Substitutions in a minibinder against a Bacillaceae helix-turn-helix regulator

The target is a helix-turn-helix transcriptional regulator from Bacillaceae.

Target sequence: MEIKKKLSEWKKGNPIKKFRKDKGLSQPDVASLLGVSTYTVQRWEDGSVNPSGDNGNKLNELIVGFDDEWKDWKKKRPTV

Starting binder: SPESAEVRYLRRAARLLAELVLKTARRAPAAQLEDMISETRRIRSELRAAGALSPEDADKTRAILVILRDALAERRAQ

A model of the two together, with the target as the first chain:
């Protein structure tokens, strides 16, 4: 419905998804590079889990400006 | 069967290379990037020769090479 469509469009702007698509990398590729499960990358890309601790640090090293991009993206999450 | 010592060493080396790539690829000089590419290719080749290149090993080494080749192209364009 309307909220589902808004969430789908919001997920397209996910910083991890944008980075990996720009590099031609799949979710399993990113997972293998970071030493996490593909499931974890999927949860990051749909916004249900935030990267934290060591994983947040790795992403900030990998993706220029990751912390700021993540904060800005999360702020725009559609609400009911 | 148990993973051989050689395969275990190669997998550890790939894991350490992934970590090094995360820390250094954005700023490393071209010569270092070239060395890392050569080492990643060697690890992949040796795992394959041992019949031990798992899908995860293939994904990891491919991802490492993508990051390194992009970084090298950027250094060479400077």
């Amino acid at each position: 419905m309307e909220i589902k469509k808004k969430l789908s469009e919001w997920k397209k702007g996910n910083p991890i998804k944008k980075f990996r698509k720009d590099k031609g990398l799949s979710q399993p590729d990113v997972a293998s590079l970071l030493g996490v499960s593909t499931y974890t990358v999927q949860r990051w890309e749909d916004g249900s889990v935030n990267p934290s601790g060591d994983n947040g640090n790795k992403l900030n090293e990998l993706i220029v400006g990751f912390d700021d991009e993540w904060k800005d993206w999360k702020k725009k999450r559609p609400t009911v | 069967s148990p993973e051989s010592a050689e395969v275990r060493y190669l997998r550890r080396a790939a894991r350490l290379l992934a970590e090094l790539v995360l820390k250094t690829a954005r700023r490393a000089p071209a010569a270092q990037l070239e060395d890392m590419i050569s080492e990643t290719r060697r690890i992949r080749s040796e795992l394959r020769a041992a019949g031990a290149l798992s899908p995860e090993d293939a994904d990891k080494t491919r991802a490492i090479l993508v990051i390194l080749r992009d970084a090298l192209a950027e250094r060479r364009a400077q």

All structures here are computed, and the effect of each substitution is inferred from those models rather than measured.

The first candidate is P2N, and its predicted effect on binding is neutral. Binder position 2 lies in a loop at the N-terminus, where neither proline nor asparagine keeps up any contact with the target. Asparagine allows the backbone more freedom, but that seems to matter little away from the interface. The starting design remains the reference, the best design so far, on which each new candidate is built and against which it is judged.

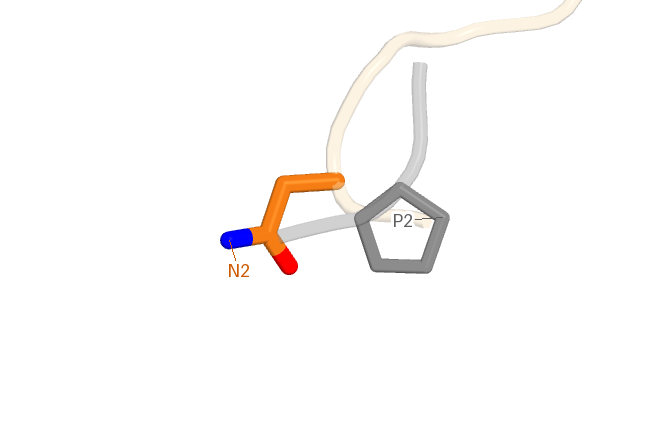
P2N, with no target residue near enough to draw; in the close-ups the old side chain is gray, the new one orange and target residues blue. In every panel, a dashed line is a polar contact in that particular model; the discussion ignores those that don't recur across predictions.

According to the prediction, E56L binds the target worse than the reference. Position 56 is in the binder's third helix, and both glutamate and leucine only graze target S32. Nearby, binder D59 loses its contact with target P28. A plausible reading is that leucine finds little to bury itself against here and unsettles the neighboring packing. E56 stays.

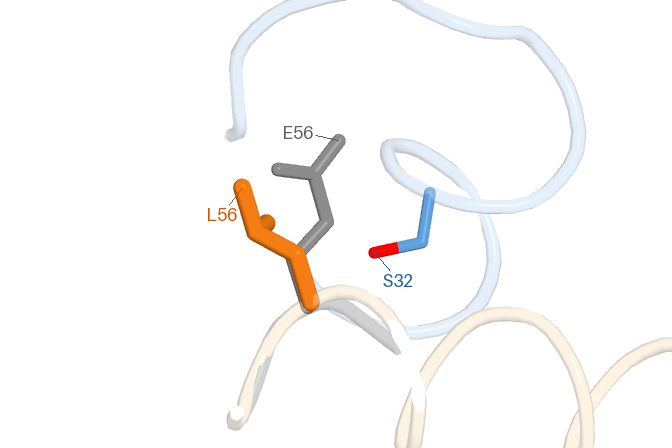
E56L beside target S32.

Next the binder is altered by A63N, and its predicted grip is greatly loosened. A63, also in helix 3, rests against target D29. With asparagine there, the model cannot place the binder with any confidence, so there are no new contacts to read. Alanine fits where two helices approach closely, and I suspect the larger, polar side chain has no room. The alanine is kept.

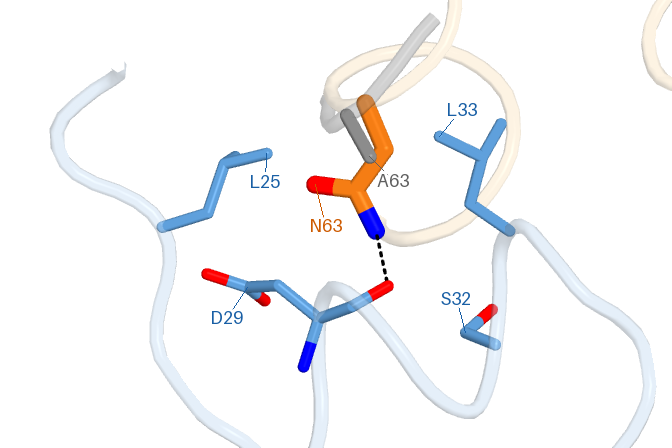
A63N among target L25, D29, S32 and L33.

Versus the reference, E56K is probably the weaker binder. Lysine brushes target S32 just as glutamate does, so the contacts don't explain the loss. Reversing a charge can affect the binder's own helix or its longer-range attraction to the target, but either is a guess here. The substitution is dropped.

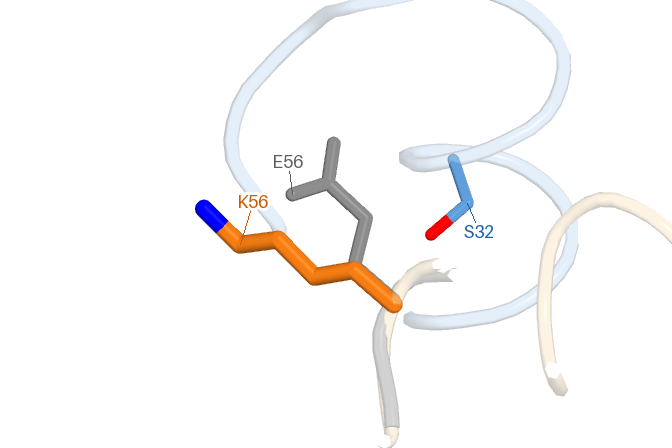
E56K next to target S32.

The computed effect of R62M on binding is strongly negative. From helix 3, binder R62 forms a salt bridge with target D29, whereas methionine makes no lasting contact with the target. Methionine is long and flexible too, but it has neither the positive charge nor the hydrogen bond donors that suit a carboxylate. The lost pairing is the likely cause, and R62 stays.

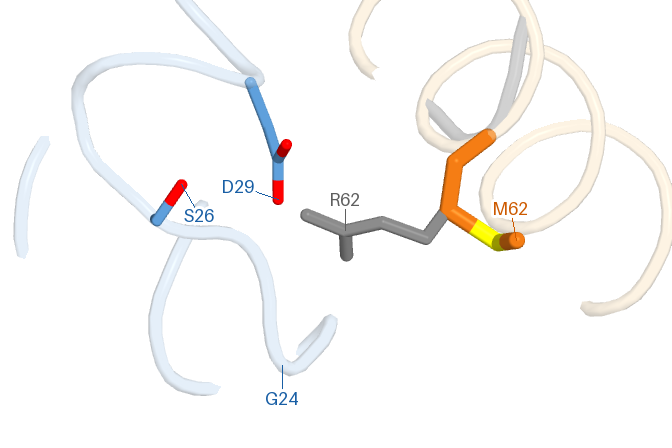
R62M with target G24, S26 and D29.

The prediction has D59W binding far worse than the reference. Binder D59, in helix 3, lies against target P28 and puts its negative charge close to that of target D29. Tryptophan removes this repulsion, yet the model no longer settles on a reliable binding arrangement. The large double ring may be more than the site can hold. The reference is unchanged.

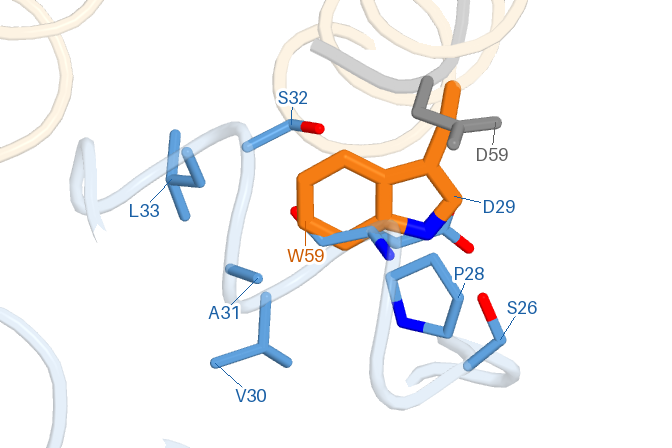
D59W laid onto the earlier design's pose, with target S26, P28, D29, V30, A31, S32 and L33.

With D70N, the binder's modelled hold on the target becomes much looser. D70, further along helix 3, makes a salt bridge with target K23. Asparagine still lies against that lysine, but the ionic pairing is gone. Since the two side chains are nearly the same size and shape, this is a fairly clean indication that the negative charge is what counts. D70 is retained.

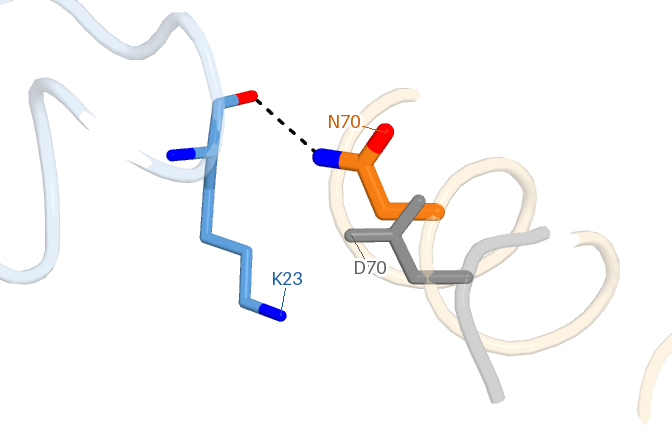
D70N and target K23.

Compared with the reference, V66Q is expected to be a much weaker binder. Binder V66 sits in helix 3 against target K23 and L25, and glutamine keeps only the L25 contact. Valine offers a compact nonpolar surface to a leucine and to the hydrocarbon stretch of a lysine. Glutamine probably fits that surface less well, and its amide is costly to shield from water without a hydrogen bond partner. V66 stays.

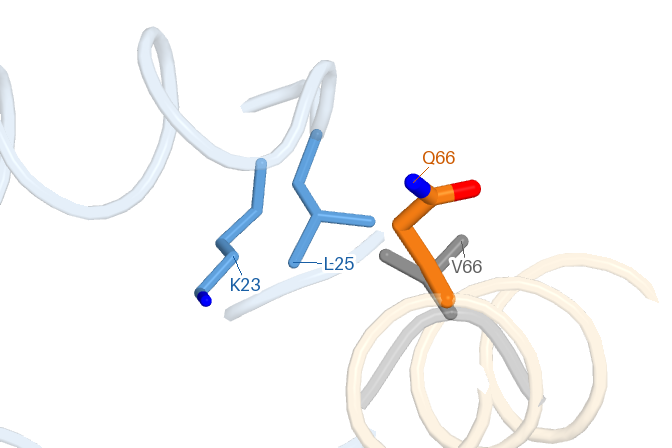
V66Q against target K23 and L25.

The predicted effect of L22V on binding is positive. In the binder's first helix, L22 contacts target L33, L34, K58 and L62. Valine keeps L33, L34 and K58 but lets go of L62, while over in helix 3, binder A63 gains a contact with target L33. My inference is that the shorter side chain, still hydrophobic, lets the binder seat itself better around L33. A residue can therefore touch less of the target and still improve the modelled interface as a whole. L22V becomes the reference.

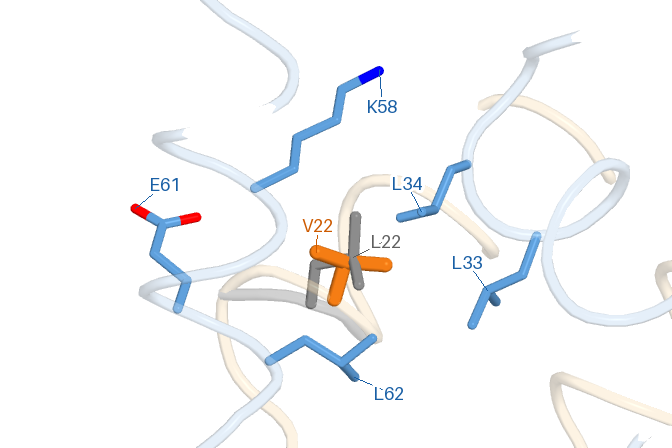
L22V with target L33, L34, K58, E61 and L62.

According to the model, R27Y binds about as well as this new reference. Position 27 is in the loop after the binder's helix 1, and neither arginine nor tyrosine engages the target consistently. Even trading a charge for an aromatic ring apparently does little when the side chain has no partner. R27Y is not carried forward.

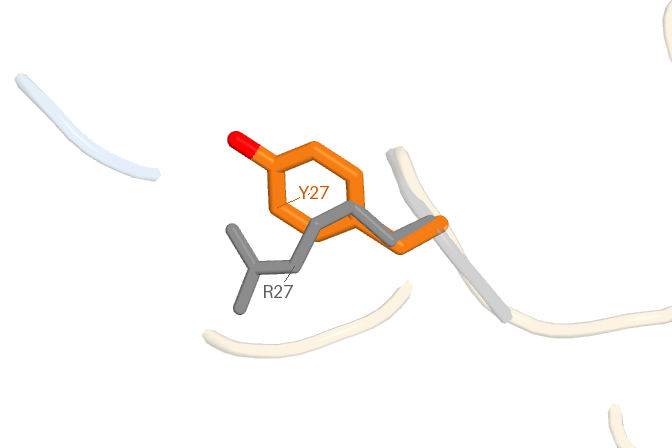
R27Y, with no target residue close enough to be drawn.

The binder is then altered by D59H, which tightens its predicted grip. Histidine preserves the contact with target P28 and replaces the like-charge encounter with target D29 by a hydrogen bond. Binder I67 also shifts its packing from target F19 to L33. Set beside D59W, this suggests that removing the negative charge is not enough: the replacement must also fit, and histidine's smaller ring can lie against the proline while reaching the aspartate. The reference is now L22V/D59H.

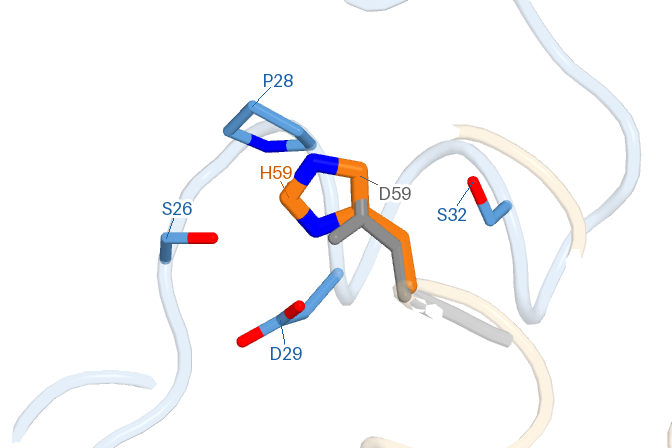
D59H with target S26, P28, D29 and S32.

Versus that reference, I67V is probably an equally good binder. I67, in helix 3, rests on target L33, while the shorter valine makes only glancing contact with target F19, K23, L25, L33 and L62. This largely hydrophobic patch seems to tolerate a slightly smaller branched side chain. With nothing clearly gained, isoleucine stays.

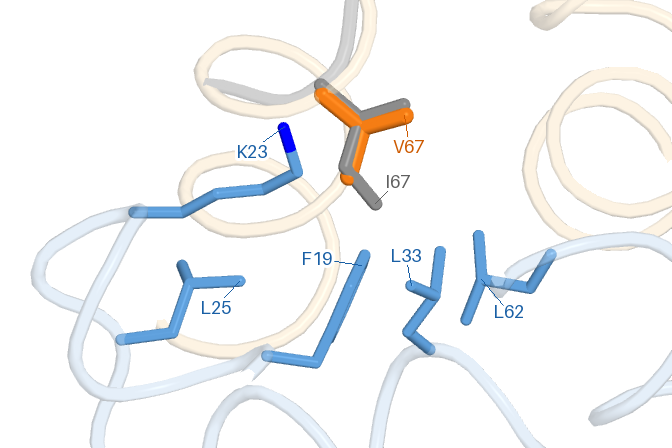
I67V facing target F19, K23, L25, L33 and L62.

The effect of I67K on predicted binding is sharply negative. Isoleucine's contact with target L33 gives way to a complex too uncertain to interpret. In the earlier arrangement, lysine would bring a positive charge among the target's leucines and phenylalanine, and burying a charge without a counter-charge is expensive. That is the likeliest explanation, and the candidate is discarded.

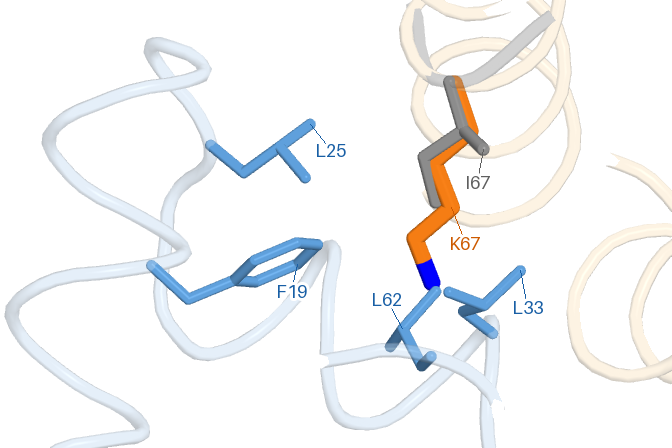
I67K laid onto the earlier design's pose, with target F19, L25, L33 and L62.

By the prediction, E56Q binds much as the reference does. Glutamine skims target S32, as every residue tried at binder position 56 has. The negative charge thus looks dispensable, at least with V22 and H59 present. Since leucine and lysine both fared worse in the starting design, the position may prefer a polar side chain shaped like glutamate, though the contacts cannot confirm it. E56 remains.

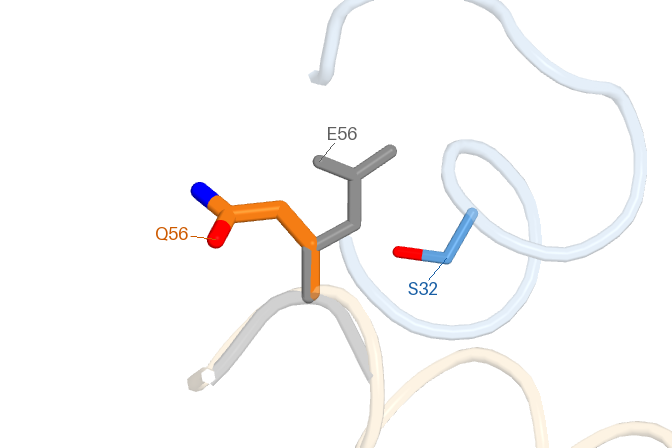
E56Q beside target S32.

Changing the binder's own K23 to glutamate, K23E, leaves its computed grip about as it was. This helix 1 residue only just reaches target E61, before and after, and binder I67 picks up a contact with target L25. Lysine near a glutamate might look like a useful charge pair, but the indifference to reversing it suggests the two interact too loosely to matter. The reference keeps its lysine.

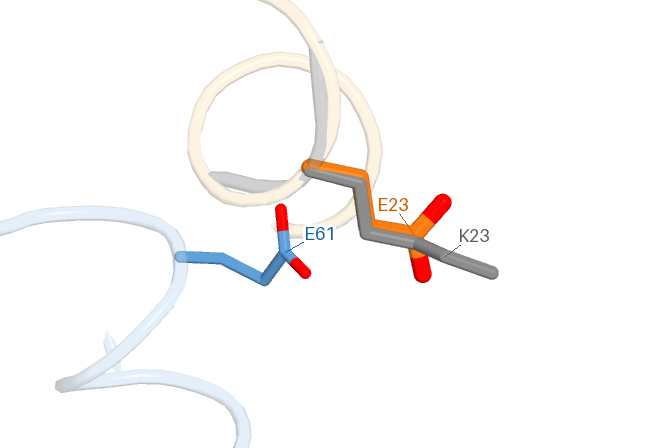
Binder substitution K23E near target E61.

Against the reference, I67F is predicted to be the weaker binder. Where isoleucine rests on target L33, phenylalanine presses against target F19, K23, L25, L33 and L62, but binder A63 loses its contact with L33. The ring may fill the patch at the price of propping helix 3 away from the target. Together with valine and lysine, this points to a site that prefers a hydrophobic side chain of moderate size. I67 is kept.

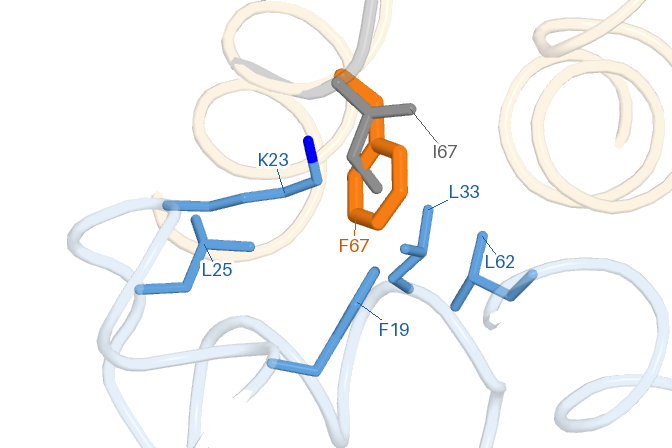
I67F among target F19, K23, L25, L33 and L62.

The best design overall is L22V/D59H. It is predicted to bind far better than the starting design, and its interface is modelled with confidence.

Final binder: SPESAEVRYLRRAARLLAELVVKTARRAPAAQLEDMISETRRIRSELRAAGALSPEDAHKTRAILVILRDALAERRAQ

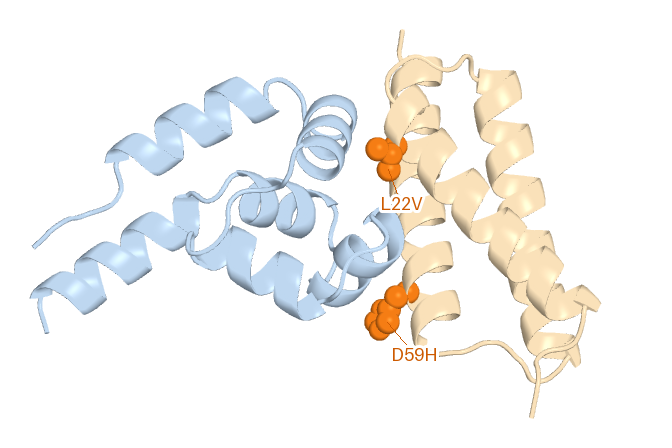
The whole final complex, with the target pale blue, the binder pale orange and the side chains changed from the start, V22 and H59, as orange spheres.

For this target, the predictions favor a closely fitted nonpolar center with matched polar groups around it. Target L33 is the hub, met by binder V22, A63 and I67. Position 22, which also touches target K58, does better with valine than leucine. Position 63 appears to need a very small side chain, position 67 takes isoleucine or valine, and position 66 suits a compact hydrophobic residue against target K23 and L25.

Around that center, the models favor a positive charge at binder position 62, where arginine pairs with target D29 and, in the final design, hydrogen bonds to the backbone of target G24. They also favor a negative charge at 70 for target K23, and a modest-sized hydrogen bonding residue at 59, where histidine serves both target P28 and D29. Binder R26 hydrogen bonds to the backbone of target E61 and lies against V64, and binder K60 rests on target S32, but neither was varied, so their importance is untested.

The predictions argue against giving up either salt bridge, leaving an acid at 59 beside target D29, putting bulky aromatics at 59 or 67, and placing polar or charged side chains at 63, 66 or 67. Binder position 56 is best left as glutamate or glutamine, while the substitutions tried at 2, 23 and 27 make little predicted difference.